Designing an antibody Fv against a secreted protein from Gammaproteobacteria

The target was a secreted protein from Gammaproteobacteria: MHKLFLLKSIAILLVFSPQSYAHFPLMNCYYEEANVTCQAGYSDGSSAIDYVVKMYDYEDNLIAKATTDKASKATFSHPNQDFYLIFDAGHESPVEVDIVEIKKR

The starting Fv, numbered sequentially along each chain, was: VH: EVQLVQSGAEVKKPGASVKVSCKASGYTFREHIMHWVRQAPGQGLEWIGGIIPRNGRTKYRRKFQGRVTMTADTSTSTVYMELSSLRSEDTAVYYCTRQGKIENGMPLDYWGQGTLVTVSS VL: DVQVTQSPSSLSASVGDRVTITCRSSQSLLYLLGLNYLSWYLHKPGKAPQLLIYGASNRASGVPDRFSGSGSGTDFTLTISSLQPEDFATYYCLQTVQFPYTFGQGTKVEIK

The predicted pose of the binder on its target:
Amino acid sequence: MHKLFLLKSIAILLVFSPQSYAHFPLMNCYYEEANVTCQAGYSDGSSAIDYVVKMYDYEDNLIAKATTDKASKATFSHPNQDFYLIFDAGHESPVEVDIVEIKKR
Amino acid sequence: EVQLVQSGAEVKKPGASVKVSCKASGYTFREHIMHWVRQAPGQGLEWIGGIIPRNGRTKYRRKFQGRVTMTADTSTSTVYMELSSLRSEDTAVYYCTRQGKIENGMPLDYWGQGTLVTVSS
Amino acid sequence: DVQVTQSPSSLSASVGDRVTITCRSSQSLLYLLGLNYLSWYLHKPGKAPQLLIYGASNRASGVPDRFSGSGSGTDFTLTISSLQPEDFATYYCLQTVQFPYTFGQGTKVEIK
Repeated sequence: MHKLFLLKSIAILLVFSPQSYAHFPLMNCYYEEANVTCQAGYSDGSSAIDYVVKMYDYEDNLIAKATTDKASKATFSHPNQDFYLIFDAGHESPVEVDIVEIKKR
Repeated sequence: EVQLVQSGAEVKKPGASVKVSCKASGYTFREHIMHWVRQAPGQGLEWIGGIIPRNGRTKYRRKFQGRVTMTADTSTSTVYMELSSLRSEDTAVYYCTRQGKIENGMPLDYWGQGTLVTVSS
Repeated sequence: DVQVTQSPSSLSASVGDRVTITCRSSQSLLYLLGLNYLSWYLHKPGKAPQLLIYGASNRASGVPDRFSGSGSGTDFTLTISSLQPEDFATYYCLQTVQFPYTFGQGTKVEIK
């Protein structure tokens, strides 16, 4: 049982659902040579397959899209400009990754 | 012409807080990440943290985590740094500085004039 | 964290001398676009730091030709080919590959 579910103990007789508390969209991005790869998913470890990840420049123009594969990865060629990446799962606030959050792998 | 203009010098007692402002002009404010760097007397330059003006997200050097808060106001093109629980070793000149473009290797390309913060009993 | 180590800590030189300052990183600074995320700064007392070199080897706008940067990966050098009176200052390297951004300890260049 996970540490995140003990906020209020009043409901000892109530069954809580861990799924309700542990399902947020997440994305981590990294680079290798000429590519930026983003692994999308959810906080409970579930996959984000077949989702479009969008890349914008700093003027908010859409400059690229990539669809997550069976490994929940979307890969971009690196643009020669500043950019940020958006994963929008549709029912939560979109996940944003900026250049300074992309790590060398 | 890019300019970063900081608020004036501050004198504080230990345990107080200070809030320094940095007003940017001469470029599109949201297009550049902003950083704060300090220099204590006899010491080198020390990065404190940075802020993404577009969304307000921040990253701080670990030693400042829990004592520093950076904010950005896009309507006035101004960033702020607040440092709390001040100690004598926080006496320093504090600079705001702009991050340059990724195609240039993200240098700190423009700097404010600096704000002296003195912490003394 | 990425550590950057600068040497020497200080030096004395005369106008006209060639000055060489080194910066060594604990990790490669090659990052996105195949660039080195290392920059060099000049800092005088009472003034803001000034960018001299970006991307390891490119002079910033208005920086005289006597300043040059070289190196890649982990080893970098700032060279002043013929020192001028206005060049007496403290010099810093900075890595911007990842947070926390880290400066070298600085090199104070003093008049002999």

All structures and binding effects described here were model predictions, and experiments might show otherwise.

The first mutant, heavy-chain Arg57→Asn, seemed in the predictions to bind less strongly than the starting design, which stayed the running best. In CDR-H2, Arg57 had formed a salt bridge with target Glu101 and a hydrogen bond to the backbone of target Glu96. The mutant could not be placed reliably, but a shorter, neutral side chain presumably could not replace those interactions.

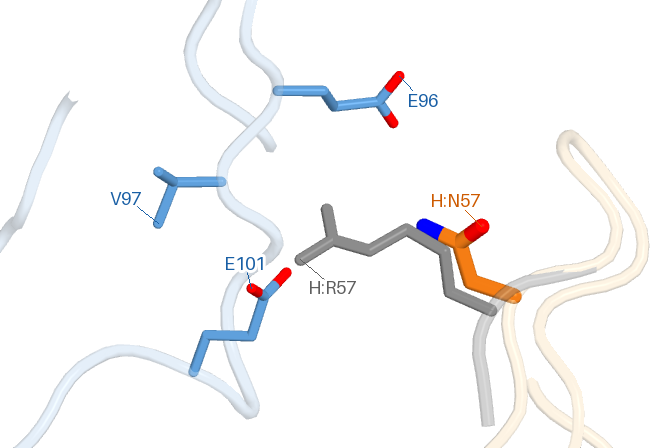
Heavy-chain Arg57→Asn, with the old side chain in gray, the new one in orange, and target Glu96, Val97 and Glu101 in blue. The close-ups each come from a single predicted structure, whose polar contacts are dashed; a bond that most other predictions lack is treated as absent in the text.

Following heavy-chain Lys101→Ser in CDR-H3, the complex showed impaired predicted binding. The lysine had only grazed target Asp82, and the mutant had no dependable structure, so contacts explained little. A positive charge may have been useful near that aspartate, which also lay close to heavy-chain Glu103.

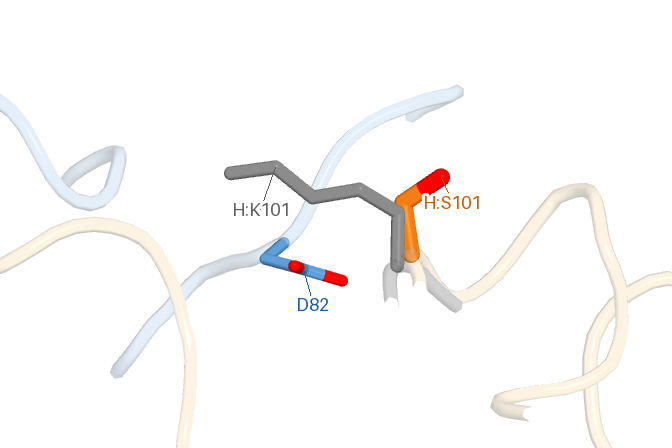
Heavy-chain Lys101→Ser beside target Asp82.

With heavy-chain Ile33→Lys, predicted engagement with the target faded sharply. This CDR-H1 isoleucine had rested against target Val100, and no convincing binding arrangement emerged with lysine. Burying a charge against a nonpolar side chain costs favorable interactions with water, which probably contributed to the loss.

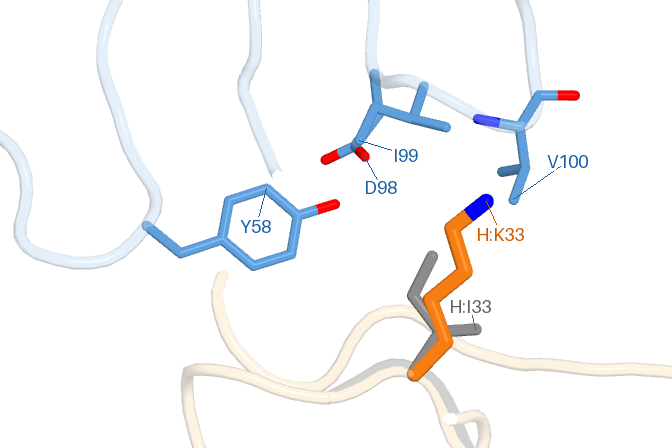
Heavy-chain Ile33→Lys, laid onto the earlier design's pose, with target Tyr58, Asp98, Ile99 and Val100.

When heavy-chain Lys101→Gln was modeled, the complex was greatly destabilized. The lysine's marginal contact with target Asp82 hardly accounted for so large an effect, and the mutant's own contacts could not be established. Glutamine retained more length than serine yet did not help, suggesting that the charge both lacked mattered more than reach.

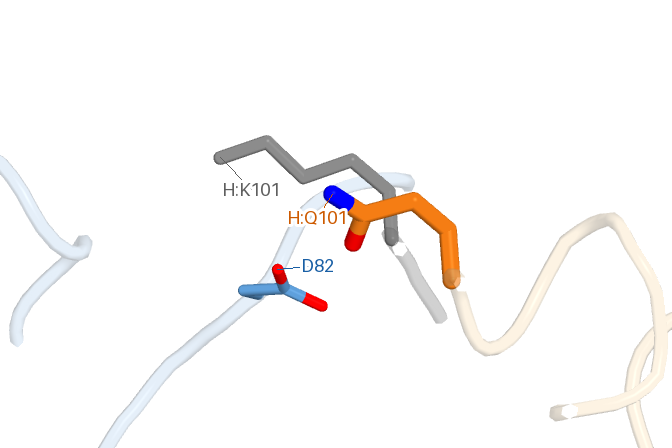
Heavy-chain Lys101→Gln beside target Asp82.

For heavy-chain Glu31→Ser together with light-chain Gln98→Glu, the prediction was that binding went up. In CDR-H1, Glu31 had lain against target Tyr58, close to the like charge of target Glu59. Serine kept the tyrosine contact, added a hydrogen bond to its backbone and plausibly relieved the repulsion. Light-chain position 98, in CDR-L3, made no steady contact with either side chain at this stage. Neither change was tested alone, so the credit could not be divided, and both entered the running best.

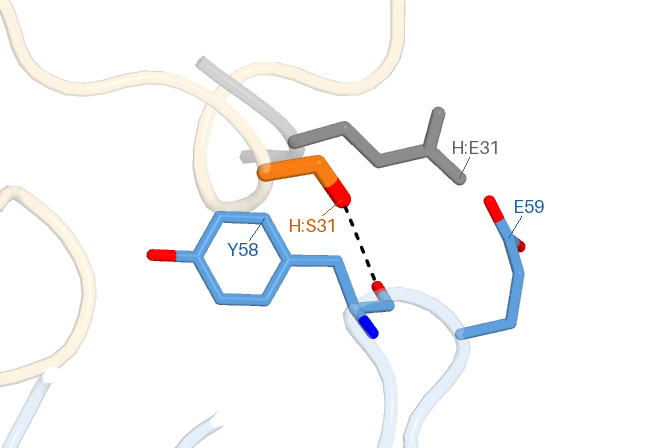
Heavy-chain Glu31→Ser with target Tyr58 and Glu59.

The light-chain Tyr31→Phe mutant appeared, as modeled, to bind more strongly than the running best, and the change was carried forward. Both rings at this CDR-L1 position lay against target Tyr31 and Lys104, so the contacts did not explain the gain. Removing the hydroxyl may have spared the cost of partly burying a polar group.

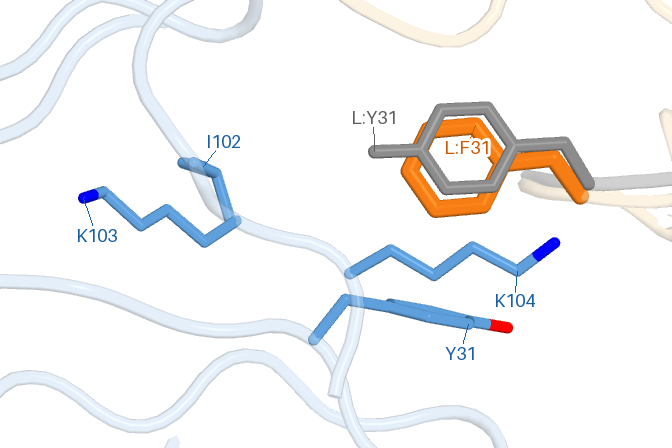
Light-chain Tyr31→Phe with target Tyr31, Ile102, Lys103 and Lys104.

Following heavy-chain Ser31→Val and Ile52→Asn, the complex showed severely impaired predicted binding and had no well-defined geometry. Ser31 had hydrogen-bonded to the backbone of target Tyr58, while Ile52 in CDR-H2 had fitted against target Asp98, Val100 and Glu101. Valine lacked the hydroxyl and asparagine offered less nonpolar surface, so either change, or both, could have been responsible.

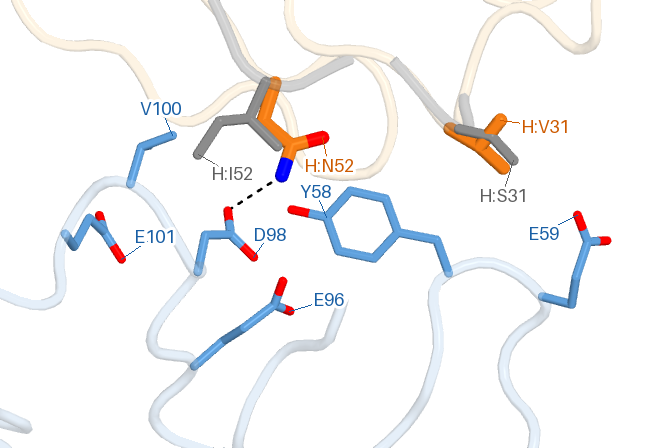
Heavy-chain Ser31→Val and Ile52→Asn with target Tyr58, Glu59, Glu96, Asp98, Val100 and Glu101.

The heavy-chain Asn55→Lys mutant's engagement with the target was expected to weaken markedly. Asn55, in CDR-H2, had sat against target Glu96 and formed a hydrogen bond with it, whereas the lysine mutant could not be positioned with confidence. Although a positive charge might seem suited to a glutamate, the site may have depended on the fit of a short amide, particularly with heavy-chain Arg54 and Arg57 already nearby.

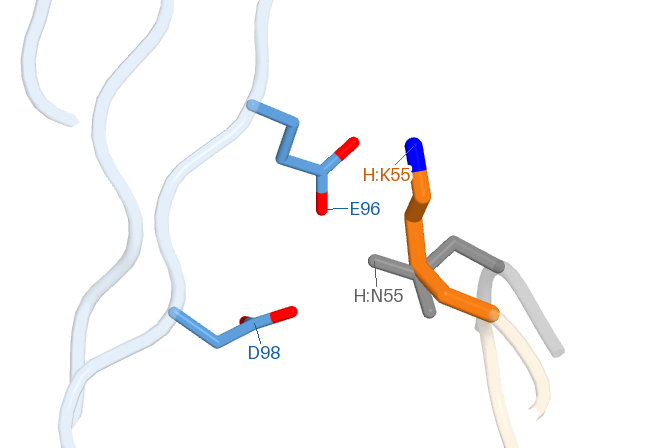
Heavy-chain Asn55→Lys with target Glu96 and Asp98.

When heavy-chain Gln99→Phe was modeled in CDR-H3, the complex was destabilized. Glutamine had only brushed target Val100, while phenylalanine pressed against it, and light-chain Val97 gained a contact with target Lys104. These added contacts did not explain the decline, though the ring might have strained the loop or displaced a polar interaction within the Fv.

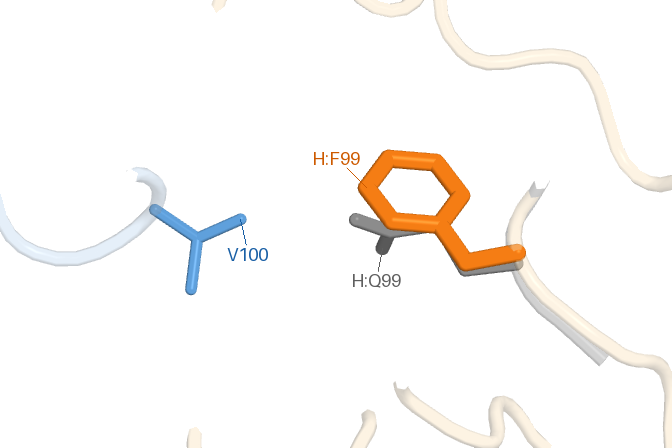
Heavy-chain Gln99→Phe beside target Val100.

The computed call for heavy-chain Met106→Phe was that binding rose, and this mutant became the running best. The CDR-H3 methionine had scarcely reached target Val100, but phenylalanine settled against both Ile99 and Val100 of the target helix. A broad, rigid ring probably covered this hydrophobic patch more fully, from a position better suited to it than heavy-chain 99.

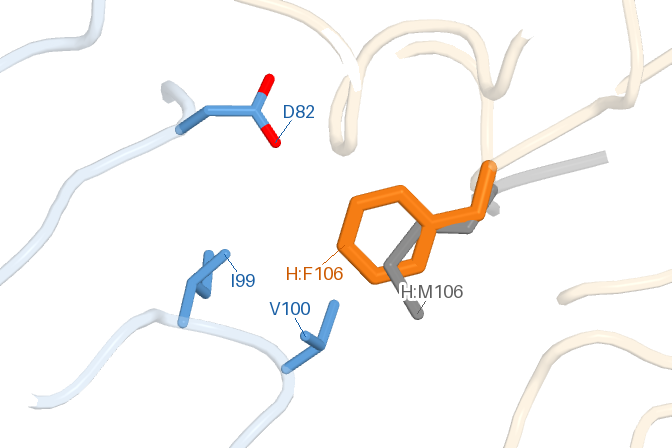
Heavy-chain Met106→Phe with target Asp82, Ile99 and Val100.

The heavy-chain Arg57→Thr mutant seemed, by prediction, to bind less strongly than the running best. Threonine made only glancing contact with target Glu101, giving up the salt bridge there and the hydrogen bond to the backbone of target Glu96. Light-chain Leu33 also lost its contact with target His78. As with asparagine earlier, the result pointed to a need for arginine's length and charge.

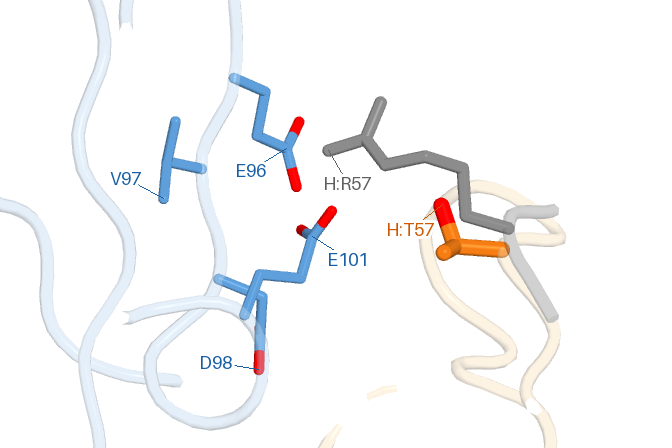
Heavy-chain Arg57→Thr with target Glu96, Val97, Asp98 and Glu101.

Following heavy-chain Arg57→Phe and Ile102→His, computed binding was heavily impaired, and no trustworthy complex was obtained. Phenylalanine could not supply the arginine's polar bonds to target Glu96 and Glu101. In CDR-H3, Ile102 had nestled among target Gln81, Asp82 and Ile99, with its backbone hydrogen-bonded to Asp82, and the more polar histidine may have fitted poorly there. The share of each change remained unknown.

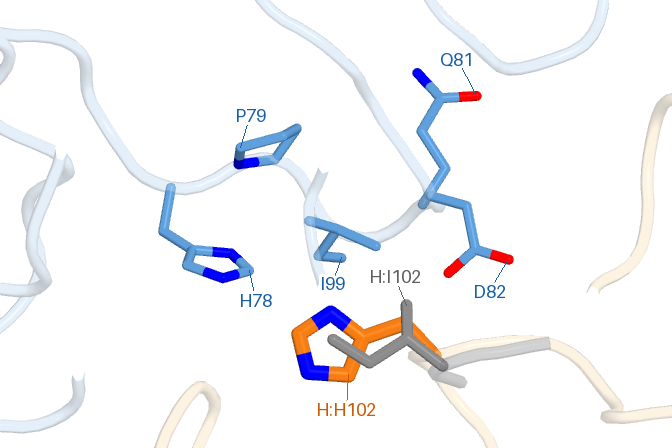
Heavy-chain Ile102→His with target His78, Pro79, Gln81, Asp82 and Ile99.

With heavy-chain Phe106→Asn, modeled engagement fell away steeply. The ring had covered target Ile99 and Val100, and the mutant's placement on the target was uncertain. Together with the methionine comparison, this suggested that the site rewarded a large hydrophobic surface, which a small amide could not provide.

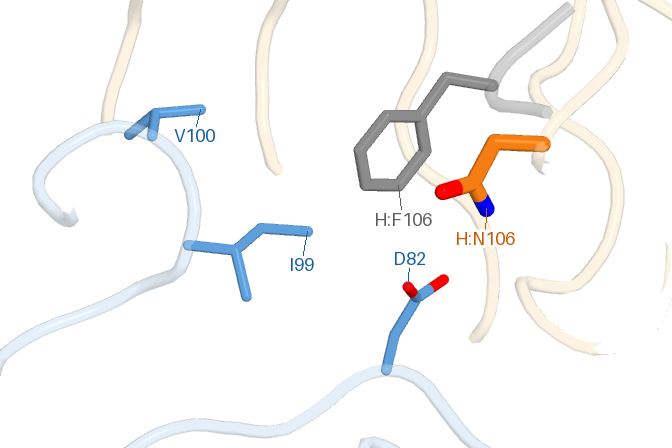
Heavy-chain Phe106→Asn with target Asp82, Ile99 and Val100.

When heavy-chain Arg54→Asn was modeled, the complex was strongly destabilized and lacked a reliable orientation. This CDR-H2 arginine had leaned on target Tyr84 and Glu96 and formed salt bridges with target Glu96 and Asp98. Asparagine, being short and uncharged, probably left that acidic strand without an important partner.

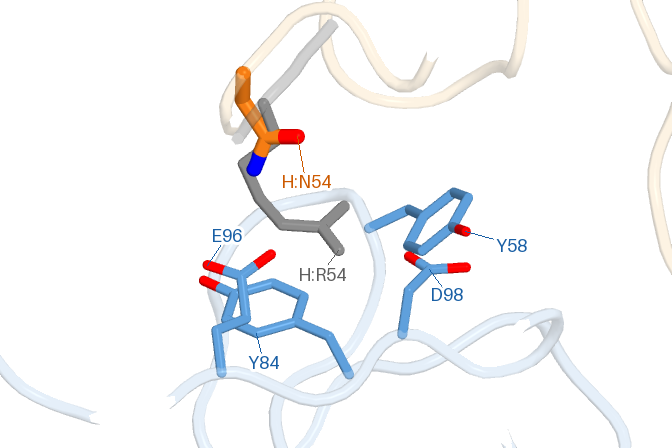
Heavy-chain Arg54→Asn, laid onto the earlier design's pose, with target Tyr58, Tyr84, Glu96 and Asp98.

For light-chain Phe99→Leu in CDR-L3, the prediction was that binding went down. Both side chains contacted target Val100, so no lost partner explained the result. The smaller leucine may have filled the space beside the valine less completely than the ring.

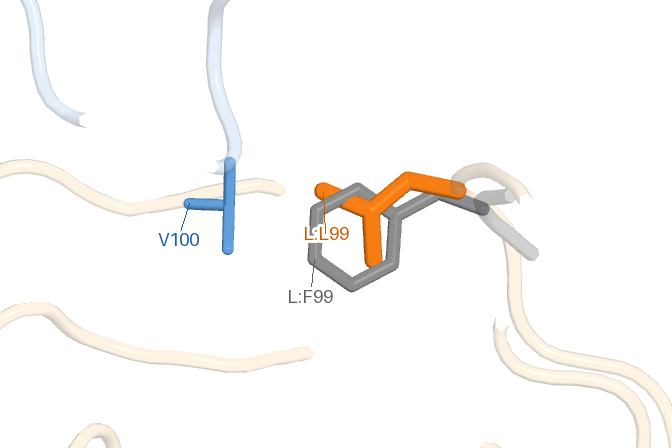
Light-chain Phe99→Leu beside target Val100.

The heavy-chain Ile33→Tyr mutant appeared in the model to bind far less strongly than the running best. Tyrosine still met target Val100, but heavy-chain Arg54 no longer lay snugly against target Glu96, and light-chain Leu33 lost contact with target His78. A salt bridge between light-chain Glu98 and target Lys104, present by then in the running best, also disappeared. Such scattered losses suggested that the bulky ring shifted the whole Fv. Taken with the lysine mutant, they implied a preference for a compact, nonpolar residue here.

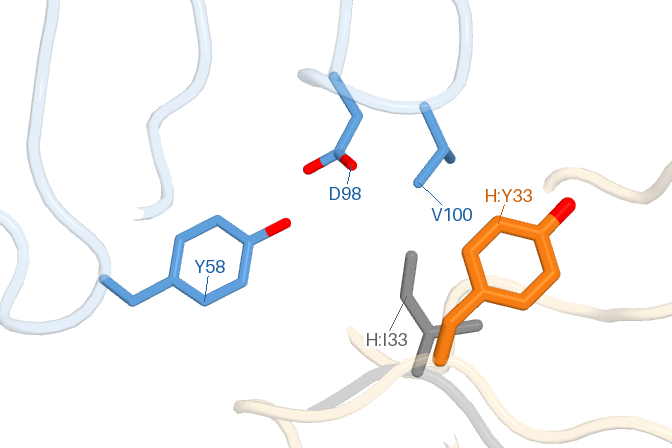
Heavy-chain Ile33→Tyr with target Tyr58, Asp98 and Val100.

The best design overall combined heavy-chain Glu31→Ser and Met106→Phe with light-chain Tyr31→Phe and Gln98→Glu. Its predicted binding was far better than that of the starting design, although confidence in the modeled interface was only moderate.

Its sequence was: VH: EVQLVQSGAEVKKPGASVKVSCKASGYTFRSHIMHWVRQAPGQGLEWIGGIIPRNGRTKYRRKFQGRVTMTADTSTSTVYMELSSLRSEDTAVYYCTRQGKIENGFPLDYWGQGTLVTVSS VL: DVQVTQSPSSLSASVGDRVTITCRSSQSLLFLLGLNYLSWYLHKPGKAPQLLIYGASNRASGVPDRFSGSGSGTDFTLTISSLQPEDFATYYCLQTVEFPYTFGQGTKVEIK

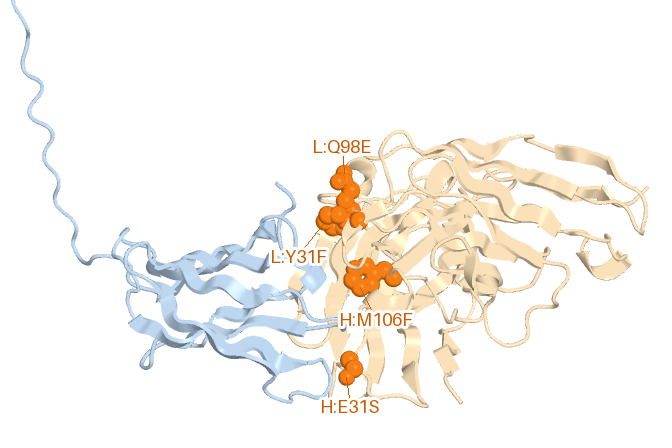
The whole final complex, with the target in pale blue, the binder in pale orange and the side chains that differ from the start as orange spheres.

The predictions favored a binder that enclosed target Ile99 and Val100 with well-fitted hydrophobic side chains: phenylalanine at heavy-chain 106 and light-chain 99, and compact isoleucine at heavy-chain 33. Heavy-chain Ile52 and Ile102 also lined this patch, though neither was changed alone. Beside it, target Glu96, Asp98 and Glu101 were best met by long, positive arginines at heavy-chain 54 and 57 and a short, hydrogen-bonding asparagine at 55. Lysine was preferred at heavy-chain 101, near target Asp82.

Toward the edges, the predictions favored phenylalanine over tyrosine at light-chain 31 and, as a pair, a small neutral serine at heavy-chain 31 near target Tyr58 and Glu59 with a glutamate at light-chain 98 near target Lys104. They argued against removing the positive charges that faced acidic target residues, placing lysine at heavy-chain 55, introducing polar side chains over the hydrophobic patch, and adding aromatic bulk at heavy-chain 33 or 99.